# Mutating a nanobody against an Entotheonella DUF6916 protein

The surface this nanobody covered on its target, a DUF6916 domain-containing protein from Entotheonella, consisted mostly of β-strands. Valine, isoleucine and aromatic side chains lay there among charged residues, most of them acidic.

Target sequence: MARSLTPATFEGHEQETFYLMADETLVACELVEVERIKMPPPKKWGSAGHPLREEPFKIVFRGPLEHLLPQRTYPVRHDGLGELGGIFVVPIDKDEKGYYYEAIFN

Starting nanobody: EVQLVESGGGLVRAGGSLRLSCAASLRGVNTRRLGVGWFRQDPGKEREFVAAINWNIDYPSYPDSVKGRFTISKDNARNAVYLQMNNLKPEDTAVYYCAVGKFSLLGFSPVDYWGQGTQVTVSS

Modelled complex:
């Protein structure tokens, strides 16, 4: 079942482990942030009805300091959610707990 | 308050090199997820992304147009950002701006602070 990822996919799973496949190594990362991206109000009401809108959002993972993951698409797995497909991530920060990676879905 | 002061621009022949510097005053700025970098602009056109580096990671980013020729670096102790521009071409002629903002997959969006700019002119 290959489905589009939505904010609801990740909401409620903060602080849980997601595995990013870096070549042949699973890198255990923690989901630390899920943020819905605000959209401007609809410009016009009623002319096209109100179809479901794409829900733009971002997530942030934190991975171990031993492995800076380069910017690219990684297959992602979560024990409860299963295989999530490829997610493009970008390193955005580092602290004593690890490296932080952002993925944006728009 | 953030202040960004560029230097190192000038006139150079094609194939030459320049090194731009940006002195950044980041007093009171939360540096978490902070990006610093360079944009350039021809008159009448939109500013074009040139290079960025995360403030807390040594991980630079470049568009294809400058990859391999330009190198961004930073010195956190001096609050300085540098752009080494090698093998310059006439199409690199522009005003170059230092920029600071929250780093994102979509680049500096939005850029929070701009410098005044420094002119780079590459002659044939």

All structures and binding outcomes here were computed, not measured. Numbering is sequential along each chain and follows no antibody scheme.

## p.Tyr59Thr

The p.Tyr59Thr variant gained predicted affinity and became the working design. In CDR2, tyrosine had rested against target Pro70, Gln71 and Pro91, hydrogen-bonding to the Gln71 backbone. Threonine bonded to the Pro91 backbone instead, and binder Asn54 gained a hydrogen bond to target Asp93. The shorter side chain may have let the loop settle closer.

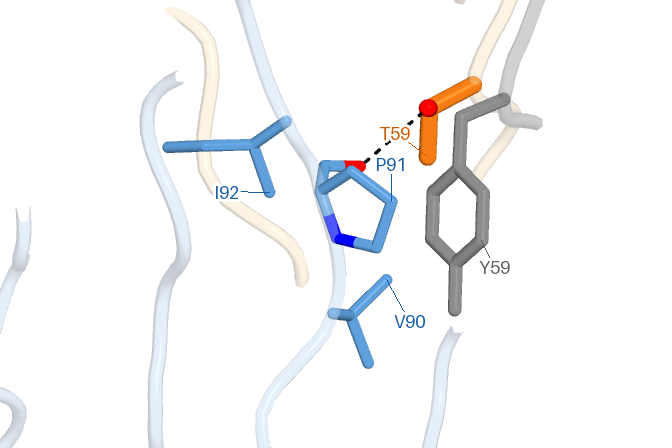
p.Tyr59Thr near target Val90, Pro91 and Ile92, with the old side chain gray, the new one orange and target residues blue. Dashes in these pictures mark polar contacts in a single prediction; the description keeps to bonds found in a majority of the models.

## p.Arg32His and p.Ser104Val

Once p.Arg32His and p.Ser104Val were made, the modelled interaction was badly undermined, leaving no reliable pose. CDR1 Arg32 had formed salt bridges with target Asp95 and Glu96, while CDR3 Ser104 hydrogen-bonded to target Lys58 and Glu102. Histidine is mostly neutral and valine has no hydroxyl, so either could have hurt.

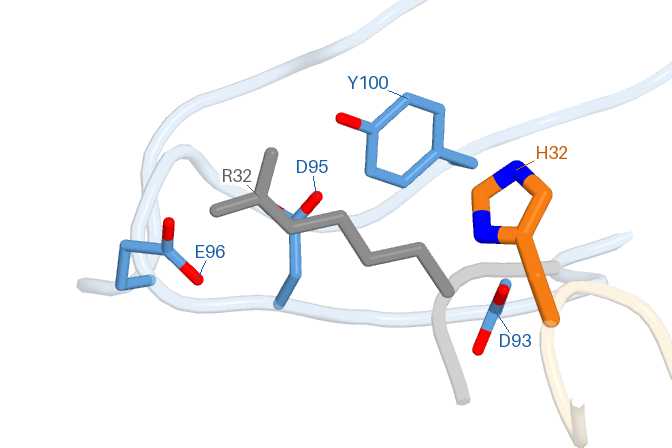
p.Arg32His near target Asp95 and Glu96.

## p.Arg32Leu and p.Leu105Ser

The way I read it, p.Arg32Leu with p.Leu105Ser was a loss for predicted binding. Binder Leu32 traded the salt bridges for packing against target Asp95 and Tyr100. CDR3 Leu105 had covered target Val90, Ile92, Glu102 and Ile104; serine packed only against Val90. Its extra hydrogen bond to Glu102 apparently could not repay those losses.

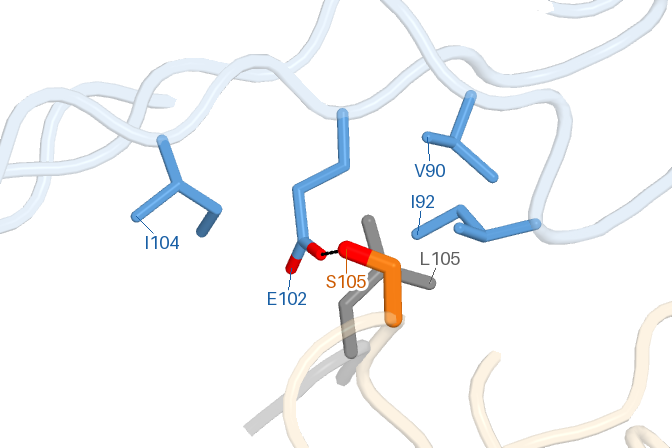
p.Leu105Ser beside target Val90, Ile92, Glu102 and Ile104.

## p.Thr59Tyr and p.Leu105Arg

With p.Thr59Tyr and p.Leu105Arg, predicted binding fell far below that of the working design. The pose shifted, and binder Tyr59 recovered its original contacts. Arginine lay against target Phe88 and Ile104, without leucine's backbone hydrogen bond to target Glu102. A charge probably suited that greasy patch poorly, though the reversion may also have contributed.

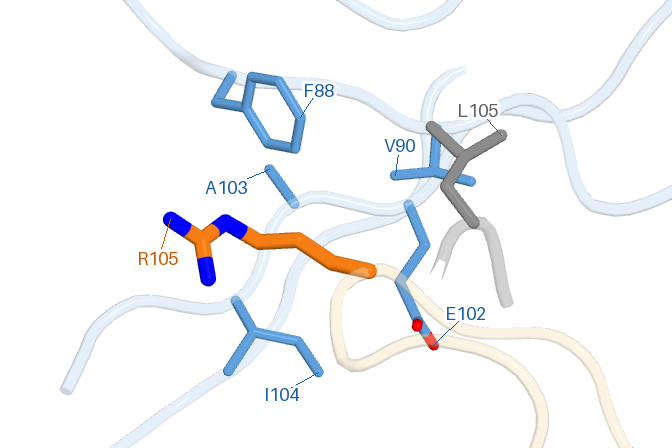
p.Leu105Arg near target Phe88, Glu102 and Ile104.

## p.Asn54Gln and p.Leu106Phe

The variant carrying p.Asn54Gln and p.Leu106Phe lost much of its predicted affinity and could not be placed reliably. CDR2 Asn54 had hydrogen-bonded to target Asp93 and the Ile92 backbone, and CDR3 Leu106 had touched target Ile37 and Ile104. Both replacements were larger, which suggested crowding.

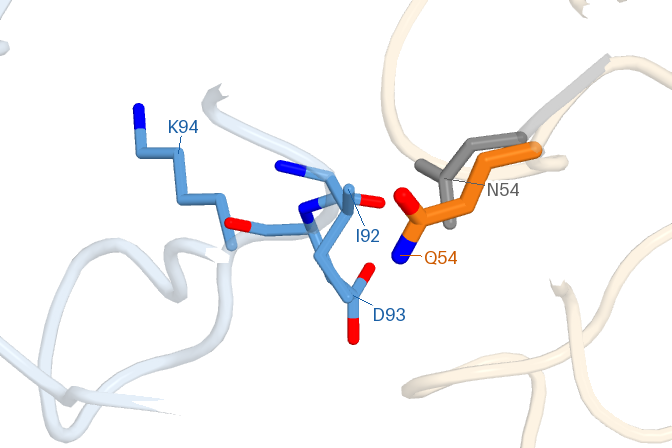
p.Asn54Gln beside target Ile92, Asp93 and Lys94.

## p.Ser109Asp

Once p.Ser109Asp was made, the computed interaction was severely weakened, with no trustworthy pose. CDR3 Ser109 had hydrogen-bonded to target Glu35. Aspartate replaced that donor with a negative charge, plausibly repelling the glutamate in this design.

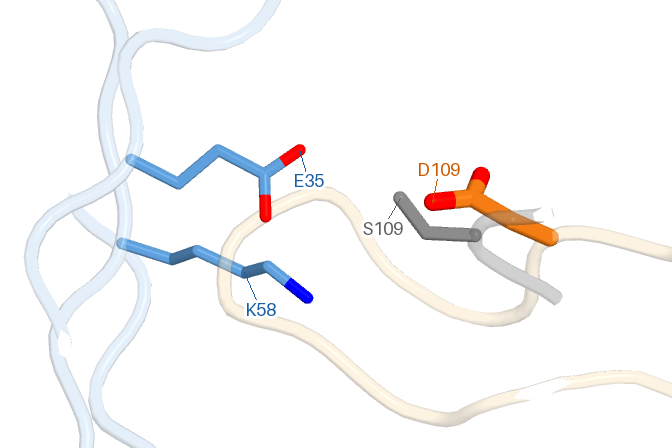
p.Ser109Asp near target Glu35 and Lys58.

## p.Arg33Asp and p.Thr59Asn

To my eye, p.Arg33Asp with p.Thr59Asn was a large loss for modelled binding, and placement became uncertain. CDR1 Arg33 had made a salt bridge with target Glu33 and lain against target Ile92 and Asp93. Reversing its charge among acids was the likelier culprit, but binder Thr59's bond to the target backbone was also at stake.

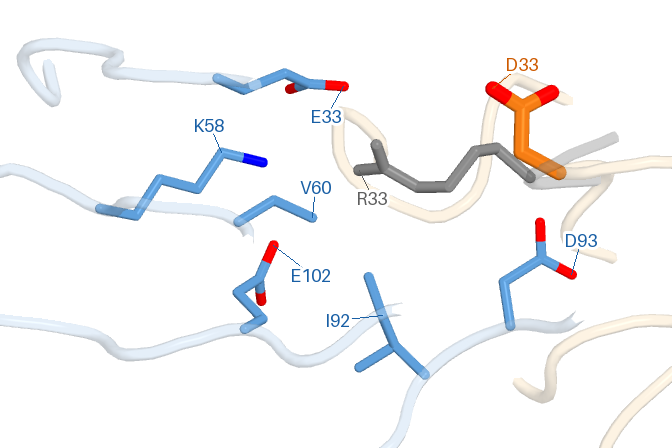
p.Arg33Asp near target Glu33, Ile92 and Asp93.

## p.Asn56Asp and p.Phe103Leu

With p.Asn56Asp and p.Phe103Leu, the nanobody was predicted to bind far worse than the working design, and no convincing pose emerged. CDR2 Asn56 had hydrogen-bonded to target Asp93, so aspartate probably set acid against acid. In CDR3, leucine offered less surface than the Phe103 ring that had leaned on target Ile92.

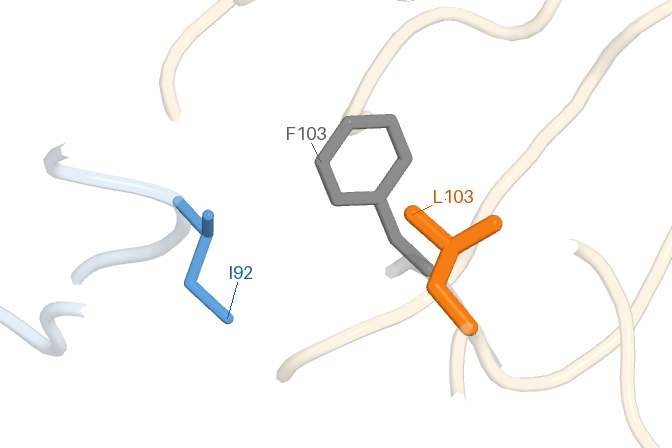
p.Phe103Leu beside target Ile92.

## p.Arg32Trp and p.Leu106Trp

The p.Arg32Trp and p.Leu106Trp variant lost predicted affinity heavily and had no dependable pose. It removed the charge paired with target Asp95 and Glu96, along with the leucine touching target Ile37 and Ile104. Either bulky indole may also have been hard to fit.

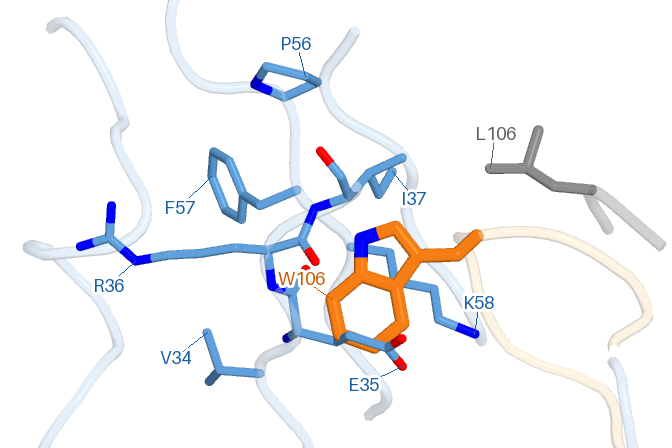
p.Leu106Trp near target Glu35, Ile37 and Lys58.

## p.Asn54His and p.Ile57Ala

After p.Asn54His and p.Ile57Ala, the modelled interaction was much weaker and its geometry unresolved. CDR2 Ile57 had stretched across target Pro91 through Lys94, a span too wide for alanine. Histidine may also have failed to reproduce asparagine's hydrogen bonds to that segment.

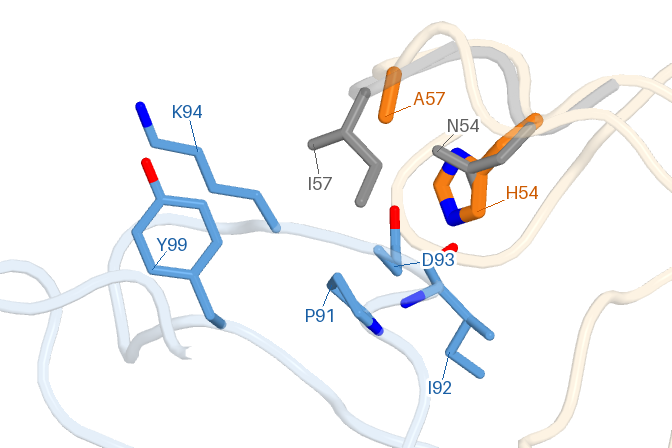
p.Asn54His and p.Ile57Ala along target Pro91 through Lys94.

## p.Arg33Thr

As I saw it, p.Arg33Thr was a major loss for predicted binding, leaving no credible pose. Short, neutral threonine could not replace the salt bridge to target Glu33 and offered less packing for target Ile92 and Asp93. This single mutation showed that binder Arg33 mattered, despite the like charge of nearby target Lys58.

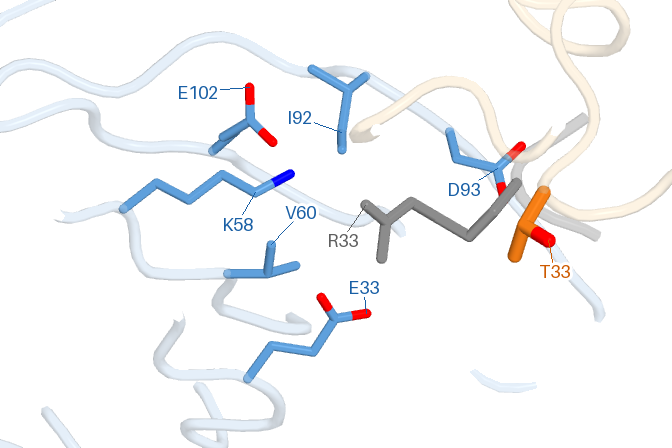
p.Arg33Thr near target Glu33, Lys58, Ile92 and Asp93.

## p.Asn54Ala and p.Phe103Pro

With p.Asn54Ala and p.Phe103Pro, the nanobody ranked far below the working design in predicted binding. Both new residues still touched target Ile92, but asparagine's hydrogen bonds vanished. The pose shifted, separating binder Thr59 from its bond to target Pro91 and breaking binder Lys102's salt bridge to target Glu33. Proline may also have distorted CDR3.

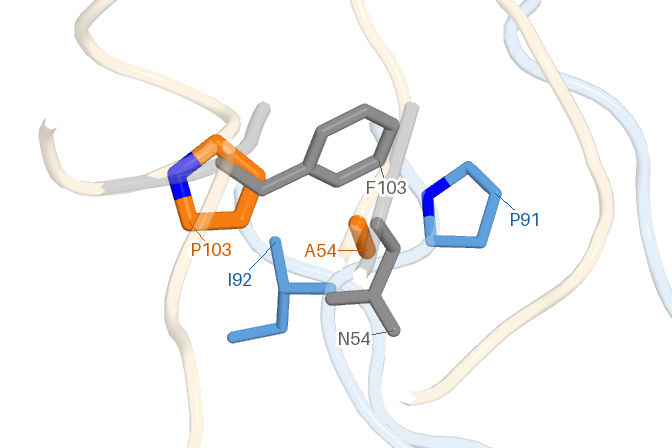
p.Asn54Ala and p.Phe103Pro beside target Pro91 and Ile92.

## p.Leu105Met

The p.Leu105Met variant suffered a steep drop in predicted affinity and could not be positioned with confidence. Branched leucine had fitted against target Val90, Ile92, Glu102 and Ile104. Methionine is more flexible, but the contacts did not explain so large a penalty.

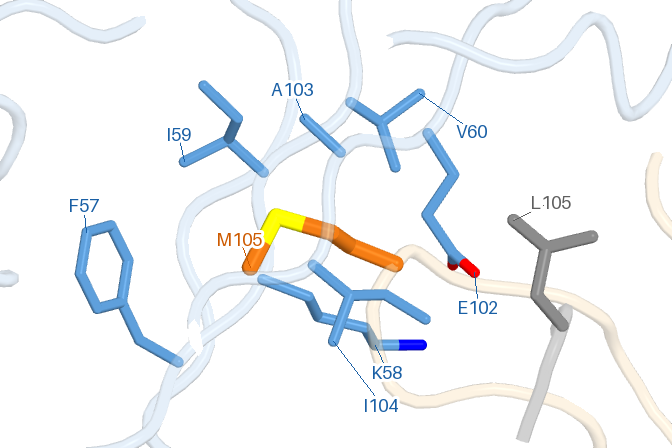
p.Leu105Met near target Val60, Glu102 and Ile104.

## p.Leu105Tyr and p.Pro110Glu

Once p.Leu105Tyr and p.Pro110Glu were made, the predicted interaction was strengthened, and both joined the working design. Tyrosine kept leucine's contacts and added target Phe88, although binder Leu106 left target Ile37. CDR3 position 110 made no lasting target contact before or after. Broader aromatic packing was a plausible cause, but an indirect effect of glutamate remained possible.

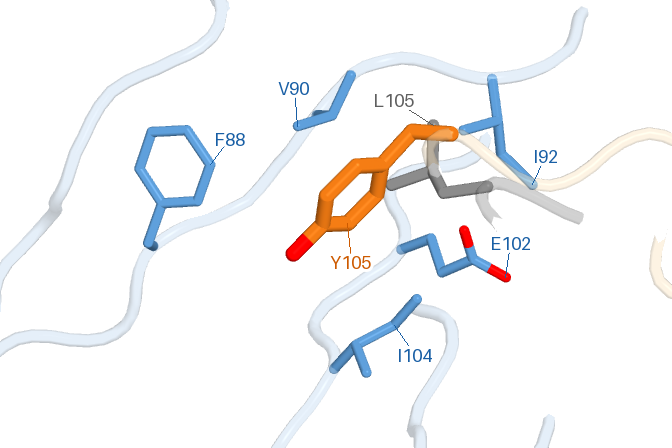
p.Leu105Tyr among target Phe88, Val90, Ile92 and Ile104.

## p.Arg32Tyr and p.Phe103Ser

In my reading, p.Arg32Tyr with p.Phe103Ser was a loss for computed binding. Tyrosine gave up arginine's salt bridges, hydrogen-bonded to target Glu33 and packed against it and target Tyr100. Serine only grazed target Ile92 and Glu102, so losing phenylalanine's cover over Ile92 probably hurt.

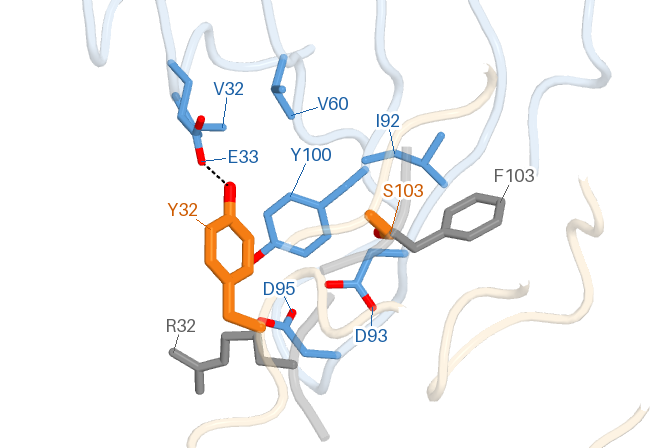
p.Arg32Tyr and p.Phe103Ser near target Glu33, Ile92 and Tyr100.

## p.Arg32Tyr and p.Asn54Asp

With p.Arg32Tyr and p.Asn54Asp, expected binding was far poorer than for the working design. This time tyrosine replaced the salt bridges with packing against target Asp93. Binder Asp54 still touched target Ile92 but lost the hydrogen bond to its backbone, presumably because a carboxylate lacks asparagine's donor group.

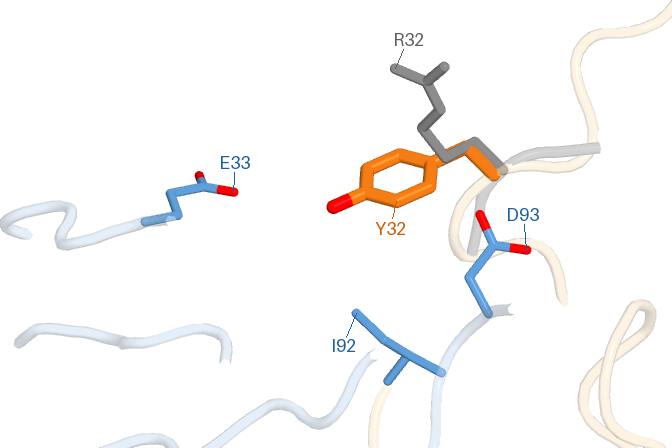
p.Arg32Tyr near target Glu33, Ile92 and Asp93.

## p.Arg32Tyr and p.Ser109Asp

The p.Arg32Tyr and p.Ser109Asp variant gained predicted affinity and became the working design. Tyrosine exchanged the bridges to target Asp95 and Glu96 for a hydrogen bond to target Glu33 and packing against it and target Tyr100. Binder Ser109 had by now only brushed target Lys58; aspartate formed a salt bridge with it, despite nearby target Glu35 and Glu102.

Alone, p.Ser109Asp had fared badly in an earlier design, so its effect seemed to depend on binder position 32, 105 or 110. Neither mutation could take sole credit.

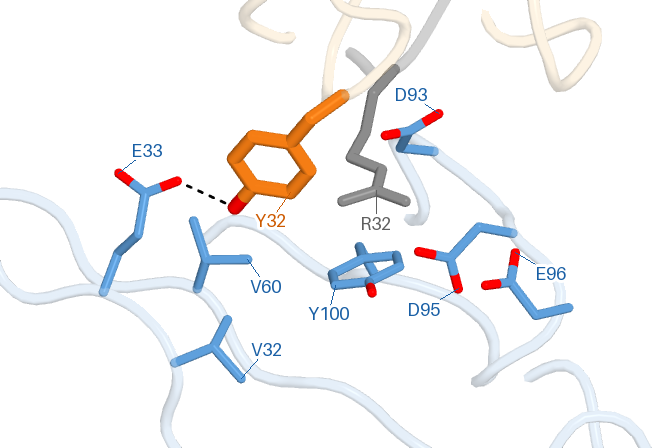
p.Arg32Tyr near target Glu33, Asp95, Glu96 and Tyr100.

## p.Ser104Gly and p.Tyr105Phe

Once p.Ser104Gly and p.Tyr105Phe were made, the modelled interaction was undermined. Glycine lost serine's hydrogen bond to target Glu102. Phenylalanine kept target Val90 and the backbone bond to Glu102, but none of tyrosine's other packing. Either missing hydroxyl, or glycine's flexibility, could have loosened CDR3.

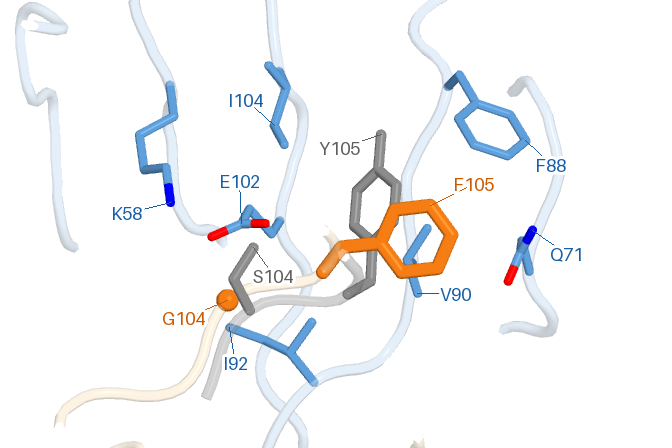
p.Ser104Gly and p.Tyr105Phe near target Phe88, Val90 and Glu102.

## What this target wanted

The best design carried p.Arg32Tyr, p.Tyr59Thr, p.Leu105Tyr, p.Ser109Asp and p.Pro110Glu. It was predicted to bind far better than the start, with a confidently modelled interface.

Final sequence: EVQLVESGGGLVRAGGSLRLSCAASLRGVNTYRLGVGWFRQDPGKEREFVAAINWNIDTPSYPDSVKGRFTISKDNARNAVYLQMNNLKPEDTAVYYCAVGKFSYLGFDEVDYWGQGTQVTVSS

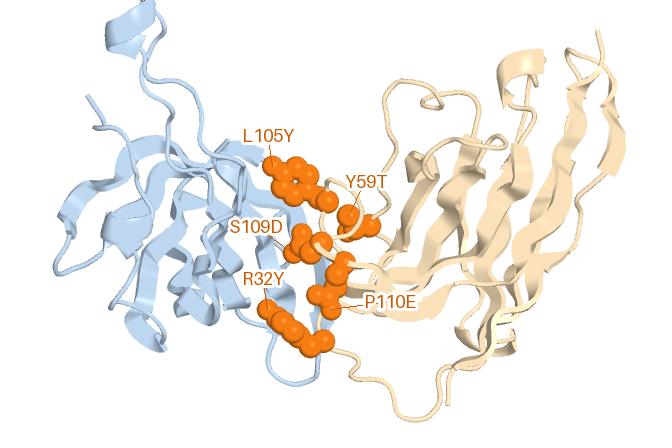
The final complex, with the target pale blue, the binder pale orange and mutated side chains as orange spheres.

The predictions favored a close grip on target Pro91, Ile92 and Asp93: hydrogen bonds from the binder's small, neutral Asn54, Asn56 and Thr59, with hydrophobic packing from its Ile57 and Phe103. They favored a long positive side chain at binder 33, finally bridging target Glu33 and Glu102. In CDR3, they preferred serine at 104, tyrosine at 105 across the hydrophobic patch, and leucine at 106. Binder Tyr105 was favored alongside Glu110, and Tyr32 alongside Asp109, so I would carry them as pairs.

The clearest things to avoid were threonine at binder 33, methionine at 105 and Asp109 without its later companions. Paired mutations argued more tentatively against acids at 33, 54 and 56, smaller residues at 57 and 103, and aromatic bulk at 106.